Client: The target is a protein-tyrosine-phosphatase from Gammaproteobacteria: MRILMVCLGNICRSPSAEGVLRHKLKQAGLVDKVFVDSAGIGGWHEGDTPDKRAQKVAKNRGYDISGLGARQIQPDDFSSFDVILGMDHNNIKALKQMPQGSAVIDLFLNYAHAERTEMVDPYYGDMQDFDQMFDLLEVGCDAIIQRLKGQL

The starting design is an 80-residue minibinder: GEELSPEELEELLEELELEKAHLEYIGMLIEILRARLLQSIAAGEKEIAAMMEKEYRKMKKWHKKQVKRNRERMAAARAQ

Structure prediction before any mutation:
């Protein structure tokens, strides 16, 4: 199982989602069966590490995302991954305008079975917005782990 | 040694057209950000506006380069 997390710039939401899911996969003993990565709709942050505010909240919660580098999603990703998860409806729209492959495209919180709620971009917000983002990521990734256990 | 068959060339041109459409959509997102930036300036939200302007400049610069590259690649492919 290969999962790709996608947001607009790949510095806030998607690398945080990758880090949280990877950590929870390790705790569940699934790291050998499930691969997770992240990418951005655009490439203007290519090579950048995640936003420092995201890194700080992640570290305080026991996640290390400091080594991740931003990249733009590529056409090959649509066949290399089984599931591609956008963080908001704008991400989903952009993904569906690219050449399609075998990957299932869904909204992160919808795939998690939490609800059809978007994950708001915290980039223009404050530390509380980043804390709220991680609260949603943790609940969402817990639900994804349960879903994956039923499929593996 | 990158001479493409007629079929491969047609596939490349189709991919470049899809890329062009994708870049046009990103261009629309950039204009939405610009509108939000102007609203933040009008509201006196100086810190948020400064962050938006920095991001807007990065997105715009990147987008301009990608559009130029896409146009050049289409022209080169059509000339082959």
């Amino acid at each position: 199982m290969r999962i790709l997390m996608v947001c607009l710039g790949n510095i806030c939401r998607s690398p945080s989602a990758e880090g949280v899911l990877r950590h929870k996969l390790k705790q569940a003993g699934l790291v050998d069966k499930v691969f997770v990565d992240s990418a951005g709709i655009g490439g203007w942050h290519e090579g950048d590490t995640p936003d420092k505010r995201a890194q700080k909240v992640a570290k305080n919660r026991g996640y290390d995302i400091s080594g991740l580098g931003a990249r733009q999603i590529q056409p090959d990703d649509f066949s290399s991954f089984d599931v591609i998860l956008g963080m908001d409806h704008n991400n989903i729209k952009a993904l569906k305008q690219m050449p399609q492959g075998s990957a299932v495209i869904d909204l992160f919180l919808n795939y998690a079975h939490a609800e059809r709620t978007e994950m708001v971009d915290p980039y223009y917000g404050d530390m509380q917005d980043f804390d709220q983002m991680f609260d949603l990521l943790e609940v969402g990734c817990d639900a994804i782990i349960q879903r994956l256990k039923g499929q593996l | 040694g990158e001479e493409l068959s007629p079929e491969e060339l047609e596939e490349l041109l189709e991919e470049l057209e899809l890329e062009k459409a994708h870049l046009e959509y990103i261009g629309m997102l950039i204009e939405i950000l610009r509108a939000r930036l102007l609203q933040s300036i009008a509201a006196g939200e100086k810190e948020i506006a400064a962050m938006m302007e920095k991001e807007y400049r990065k997105m715009k610069k990147w987008h301009k380069k990608q559009v130029k590259r896409n146009r050049e690649r289409m022209a080169a492919a059509r000339a082959q």

How does it sit?

Consultant: All structures and outcomes here are computed, with nothing measured in an assay. The binder's first helix lies along target Ile41 and the stretch from Asn90 to Pro99. Its second meets the target loops carrying Trp44, His45, Tyr123 and Tyr124. Each variant is compared with the reference, the best design so far.

Client: What about Tyr25→Glu + Leu33→Tyr?

Consultant: Tyr25 hydrogen-bonds to the target's Asn90 backbone and touches Lys93, Ala94 and Gln97; Leu33 meets target Tyr124. The pair is predicted to be tolerated, and the reference stays. Glu25 forms a salt bridge with target Lys93, Tyr33 adds target Tyr123, and binder Arg36 hydrogen-bonds to Tyr124. These gains may just offset the lost backbone bond.

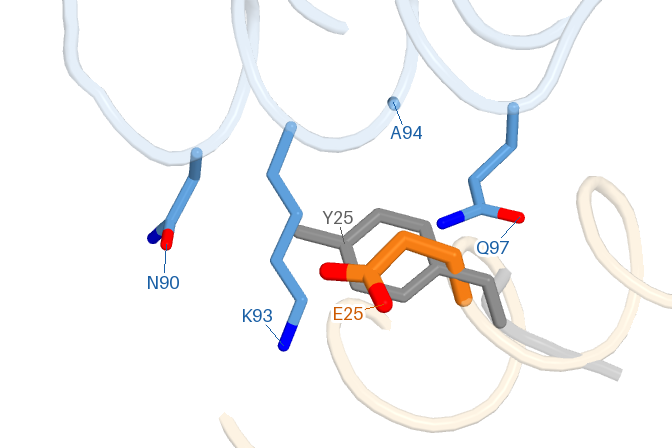
Tyr25→Glu, with the old side chain gray, the new one orange, and target Asn90, Lys93, Ala94 and Gln97 blue. Here and below, any dashes link polar atoms that lie close in one sampled model; the discussion ignores those that don't recur across predictions.

Client: And His22→Asn + Trp62→Val?

Consultant: His22 touches target Met98, while Trp62 covers target Gly42, Gly43, Trp44 and Gln72. This variant is predicted to bind far worse, and cannot be placed reliably. Glycines leave backbone exposed for a broad ring to lie on, which valine probably cannot imitate, though either mutation could be responsible.

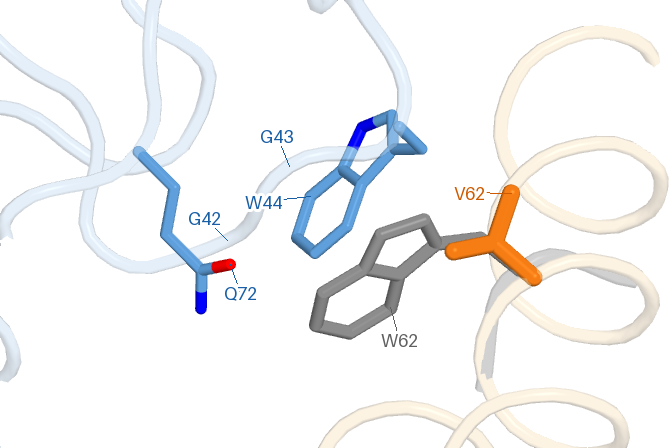
Trp62→Val laid onto the reference pose, beside target Gly42, Gly43, Trp44 and Gln72.

Client: How does Met59→Val + Trp62→Thr fare?

Consultant: Both original residues lean on target Trp44. Replacing them is predicted to be severely damaging, leaving no dependable binding geometry. Short, beta-branched side chains plausibly fall short of that loop, and they also suit helices less well.

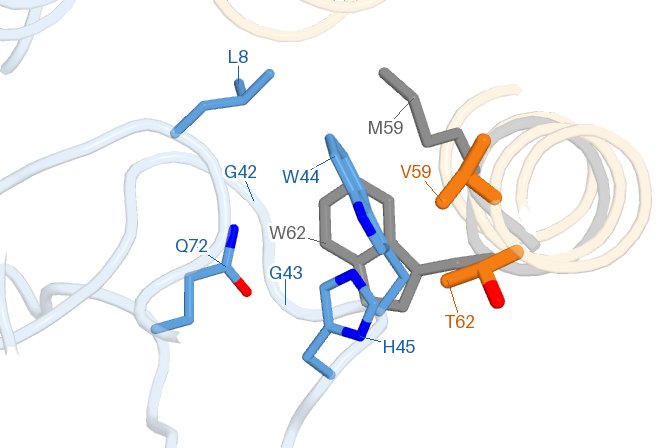
Met59→Val + Trp62→Thr near target Gly42, Gly43, Trp44 and Gln72.

Client: What of Leu18→Lys + Glu55→Asp?

Consultant: Leu18 rests against target Pro99, and Glu55 hydrogen-bonds to target Trp44, His45 and Tyr123. The variant is predicted to bind much more weakly, with its placement uncertain. Aspartate keeps the charge but is one carbon shorter, perhaps too short for that network; the lysine may contribute too.

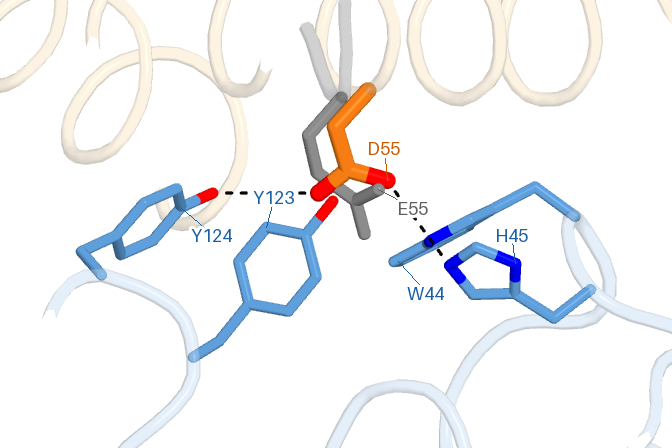
Glu55→Asp with target Trp44, His45, Tyr123 and Tyr124.

Client: And Met51→Ile + Glu55→Lys?

Consultant: Met51 touches target Tyr123, one of Glu55's hydrogen-bond partners. This pair is predicted to be highly damaging, and no trustworthy arrangement emerges. Lysine reverses the charge and cannot accept hydrogen bonds as a carboxylate does, a likely cause, although isoleucine's share is unknown.

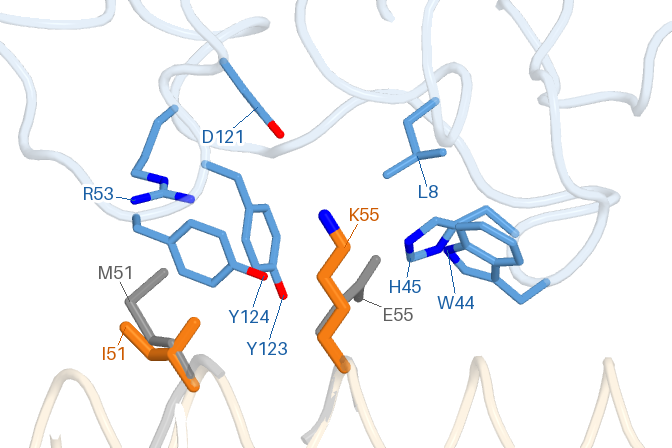
Met51→Ile + Glu55→Lys among target Trp44, His45, Arg53, Asp121, Tyr123 and Tyr124.

Client: What happens with Glu55→Asp + Met59→Arg?

Consultant: Glu55 links the target's Trp44 and Tyr123 loops, and Met59 lies against Trp44. The variant is predicted to bind worse. Asp55 still touches Tyr123 but trades the original hydrogen bonds for one to target Tyr124, while Arg59 keeps the Trp44 contact. Binder His22 and Ile26 gain contacts, but Tyr25 loses its backbone bond. This again suggests that glutamate's reach matters.

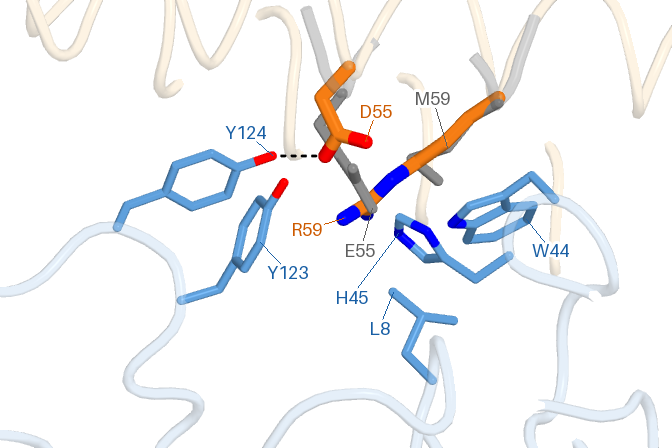
Glu55→Asp + Met59→Arg beside target Trp44, His45, Tyr123 and Tyr124.

Client: How about Leu18→Ala + His22→Phe?

Consultant: Leu18 and His22 touch target Pro99 and Met98, respectively. The pair is predicted to be advantageous and becomes the reference. Phe22 contacts target Ile41, Ala94 and Met98, while Ala18 only grazes Gln97 and binder Ile26 eases off Ile41. A nonpolar ring probably suits this hydrophobic patch better than histidine, though the two mutations' effects cannot be separated.

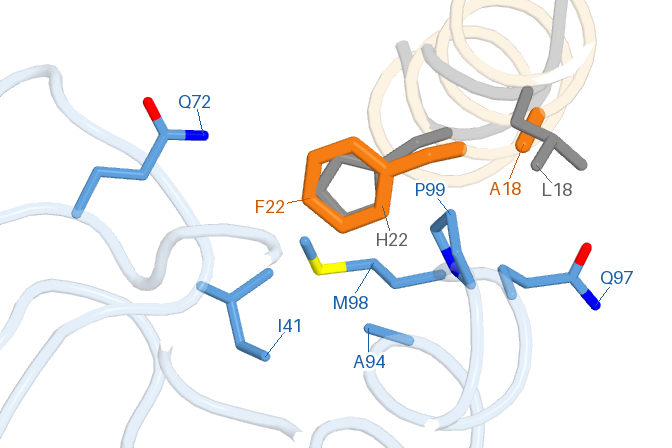
Leu18→Ala + His22→Phe with target Ile41, Ala94, Gln97, Met98 and Pro99.

Client: From there, Tyr25→Val + Leu29→Phe?

Consultant: Tyr25 hydrogen-bonds to target Asn90 and lies against Lys93 and Ala94; Leu29 brushes target Leu8 and Asn90. The variant is predicted to bind far more weakly, without a credible docked position. Losing hydrogen bonds while adding bulk one helical turn away might disturb the fit.

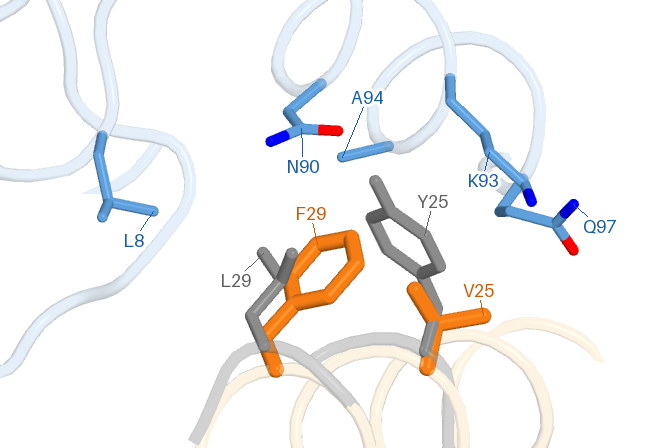
Tyr25→Val + Leu29→Phe laid onto the reference pose, near target Leu8, Asn90, Lys93 and Ala94.

Client: And Ile26→Val alone?

Consultant: Ile26 makes only glancing contact with target Ile41 and Trp44. Shortening it is predicted to be tolerated, leaving the reference unchanged. Val26 settles against Trp44, binder Glu15 reaches target Pro99, and Phe22 reaches target Leu8. Tyr25 loses its backbone bond and packing, so the shifts may cancel.

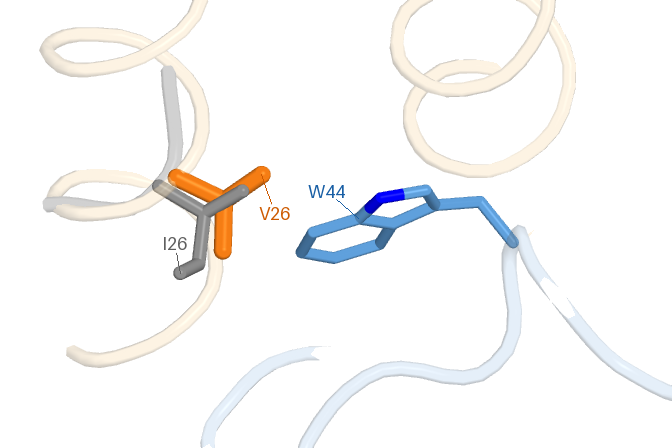
Ile26→Val beside target Trp44, with the old binder laid onto the new pose.

Client: What about Gly1→Ser + Tyr25→Val?

Consultant: Gly1 has no lasting target contact, while Tyr25 engages target Asn90, Lys93 and Ala94. This variant is predicted to bind more tightly, and both mutations carry forward. Val25 sits against target Lys93, Ala94 and Gln97; binder Ile26 now meets Ile41 and Trp44, and Leu29 meets Asn90. The smaller residue may let the helix settle closer, at least with leucine at position 29, though a role for serine is not excluded.

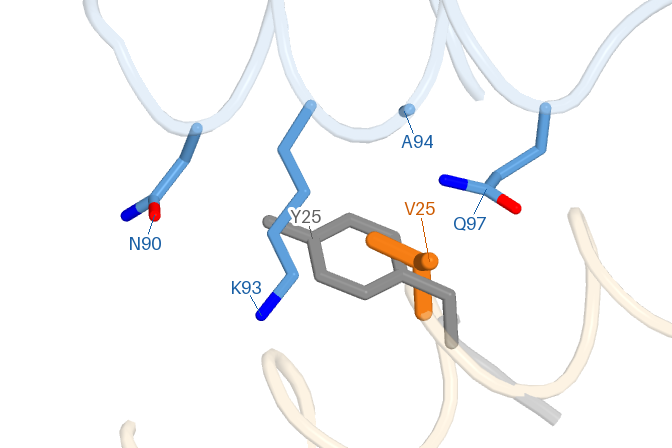
Tyr25→Val with target Asn90, Lys93, Ala94 and Gln97.

Client: Then Leu29→Phe by itself?

Consultant: Leu29 now rests on target Asn90. The mutation is predicted to be strongly damaging here. No reliable complex emerges, so there are no contacts to explain why.

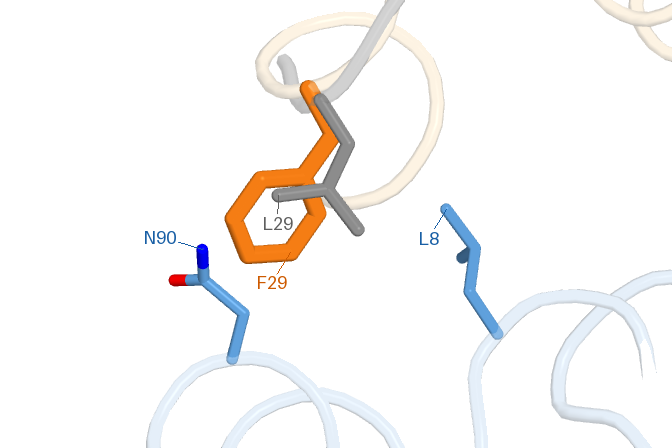
Leu29→Phe laid onto the reference pose, near target Leu8 and Asn90.

Client: And Leu29→Phe + Gln39→Ala?

Consultant: Leu29 touches target Asn90, and Gln39 has no regular partner on the target. The pair is predicted to be tolerated, and the reference holds. Phe29 fits against target Leu8, Asn90 and Ala94, and Phe22 adds Gln97, while Glu55 loses a contact with target Tyr124. The ring can apparently be accommodated, but the contacts do not explain the difference from phenylalanine alone.

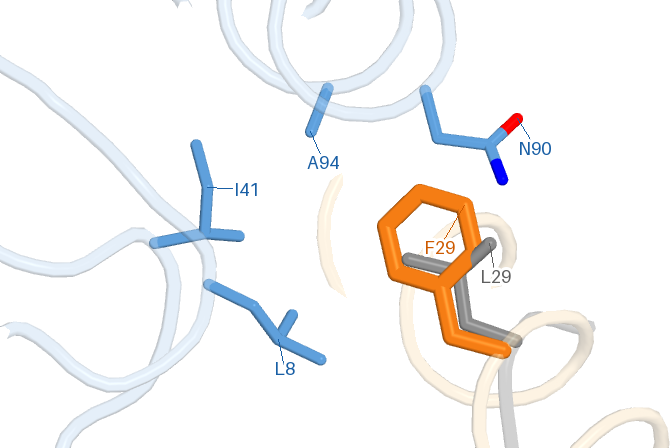
Leu29→Phe among target Leu8, Ile41, Asn90 and Ala94.

Client: What does Ala21→Gly + Leu38→Gln do?

Consultant: Ala21 skims target Gln97, and Leu38 stays off the interface. The variant is predicted to bind much worse, with no convincing placement. The cause may lie within the binder: glycine loosens helices, and replacing leucine with a polar residue could weaken the fold.

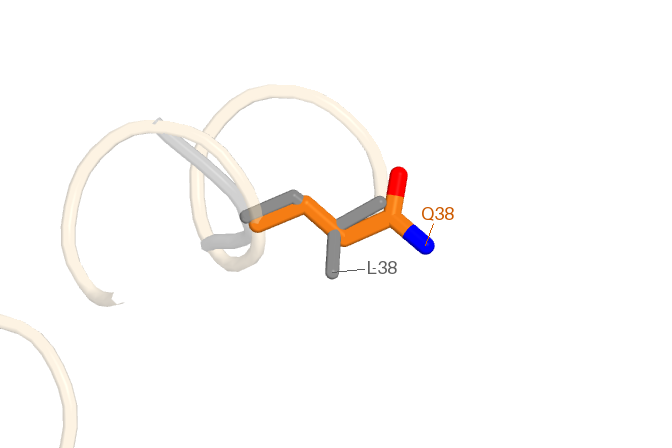
Leu38→Gln laid onto the reference pose, with no target residue close enough to draw.

Client: How about Ile32→Gln?

Consultant: Ile32 makes no consistent target contact. This variant is predicted to bind better and becomes the reference. Gln32 only just reaches target Asn90, so contacts explain little. A polar, helix-friendly residue may simply suit the edge of the interface.

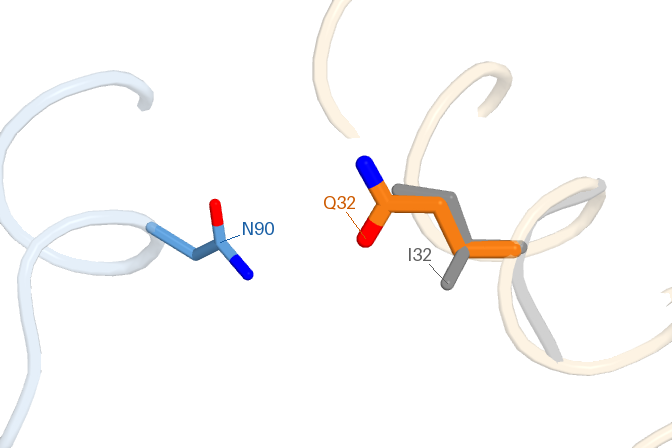
Ile32→Gln near target Asn90.

Client: And Ala21→Gly + Ile26→Val?

Consultant: Ala21 now sits against target Gln97, and Ile26 against target Ile41 and Trp44. Together the mutations are predicted to be very damaging. Both smaller residues keep only faint contact with those partners, suggesting that trimming both sites removes too much packing.

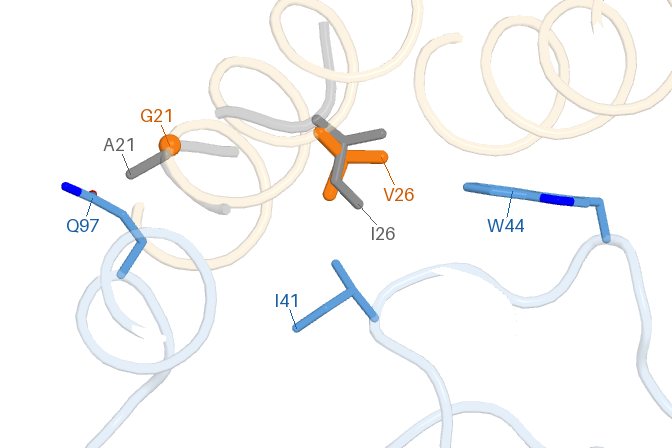
Ala21→Gly + Ile26→Val with target Ile41, Trp44 and Gln97.

Client: What about Met28→Pro?

Consultant: Met28 lightly brushes target Lys93. The variant is predicted to bind far more weakly, and its position is unresolved. Proline lacks the backbone hydrogen a helix needs, so it probably distorts the binder's first helix.

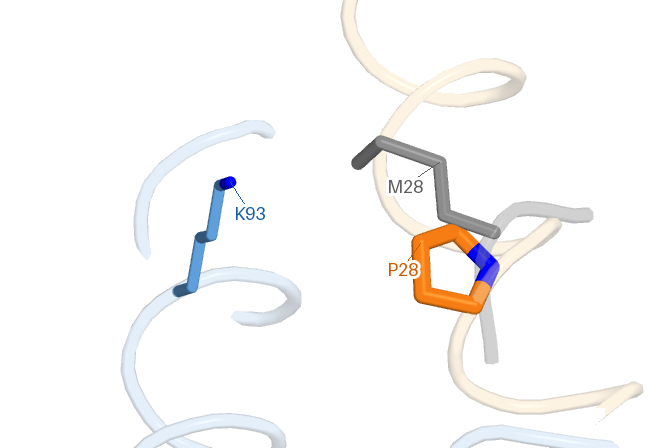
Met28→Pro near target Lys93.

Client: And Leu29→Phe + Arg78→Glu?

Consultant: Leu29 meets target Asn90, while Arg78 has no stable target contact. The variant is predicted to bind about as well as the reference and is not kept. Phe29 adds target Leu8 and Ala94, and Phe22 adds Gln97, but the extra contact seems to bring no net benefit.

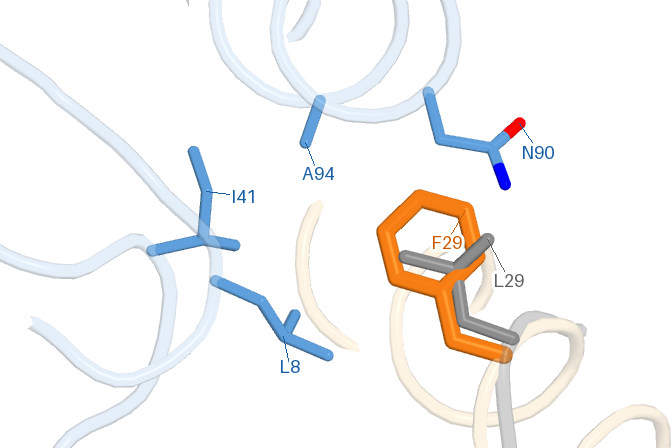
Leu29→Phe beside target Leu8, Ile41, Asn90 and Ala94.

Client: How does Ala21→Gly + Ile48→Thr fare?

Consultant: Ala21 contacts target Gln97, and Ile48 grazes target Tyr124. The pair is predicted to be tolerated, with the reference unchanged. Gly21 and Thr48 each touch the same partner only lightly. Glycine's cost at position 21 therefore seems to depend on what accompanies it.

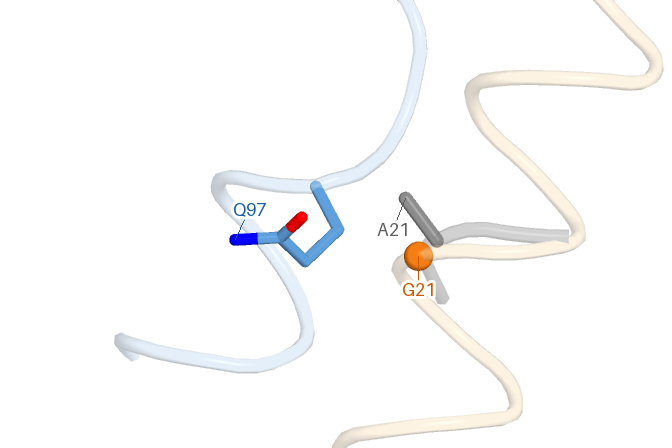
Ala21→Gly beside target Gln97.

Client: What of Lys20→Arg + Leu29→Phe?

Consultant: Lys20 has no persistent target partner, and Leu29 lies against target Asn90. Predicted binding is essentially unchanged, so the reference stands. Phe29 again meets target Leu8, Asn90 and Ala94, and Phe22 reaches Gln97, suggesting an alternative fit of similar quality.

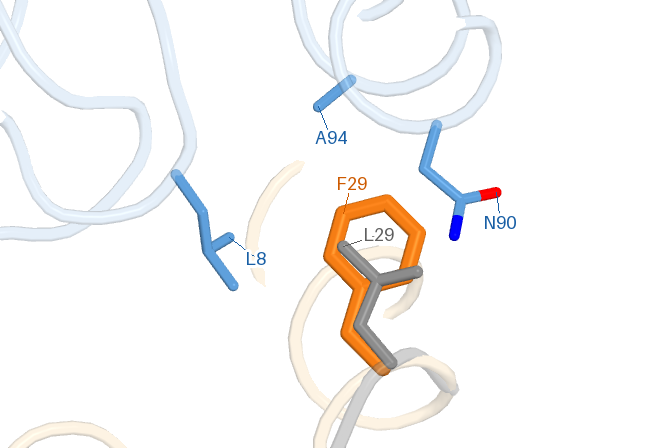
Leu29→Phe with target Leu8, Asn90 and Ala94.

Client: Which design comes out best overall?

Consultant: The one carrying Gly1→Ser + Leu18→Ala + His22→Phe + Tyr25→Val + Ile32→Gln. It is predicted to bind far better than the start, with a confidently modelled interface.

Its sequence is: SEELSPEELEELLEELEAEKAFLEVIGMLIEQLRARLLQSIAAGEKEIAAMMEKEYRKMKKWHKKQVKRNRERMAAARAQ

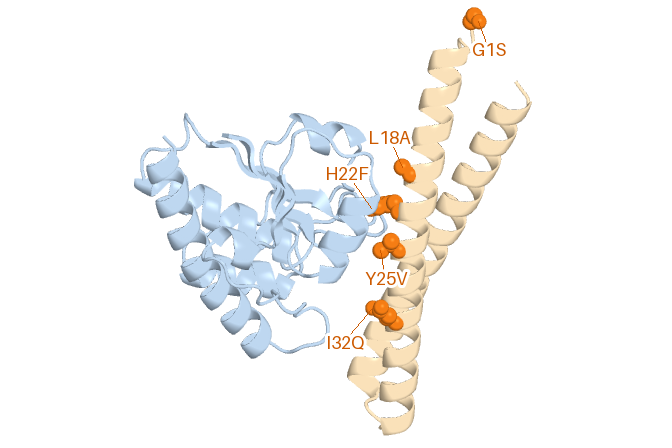
The final complex, with the target pale blue, the binder pale orange, and side chains that differ from the start as orange spheres.

Client: So what does this target want from a binder?

Consultant: On the binder's second helix, the predictions favor Glu55, long enough to hydrogen-bond to target Trp44, His45 and Tyr123, and a broad ring at position 62 over the target's Gly42 and Gly43. Long side chains surround them: Met51 and Met52 by the target's tyrosines, and Lys58 and Met59 against its Trp44.

On the first helix, they favor a nonpolar ring at 22 for target Ile41, Ala94 and Met98, with compact residues at 18, 21 and 25, isoleucine at 26, leucine at 29 and polar glutamine at 32. Many of these preferences rest on paired mutations, so individual credit is tentative.

They argue against shortening Glu55 or reversing its charge, shrinking Trp62, trimming positions 21 and 26 together, and putting proline inside the helix. Phenylalanine at 29 is neutral at best, even when it touches more of the target.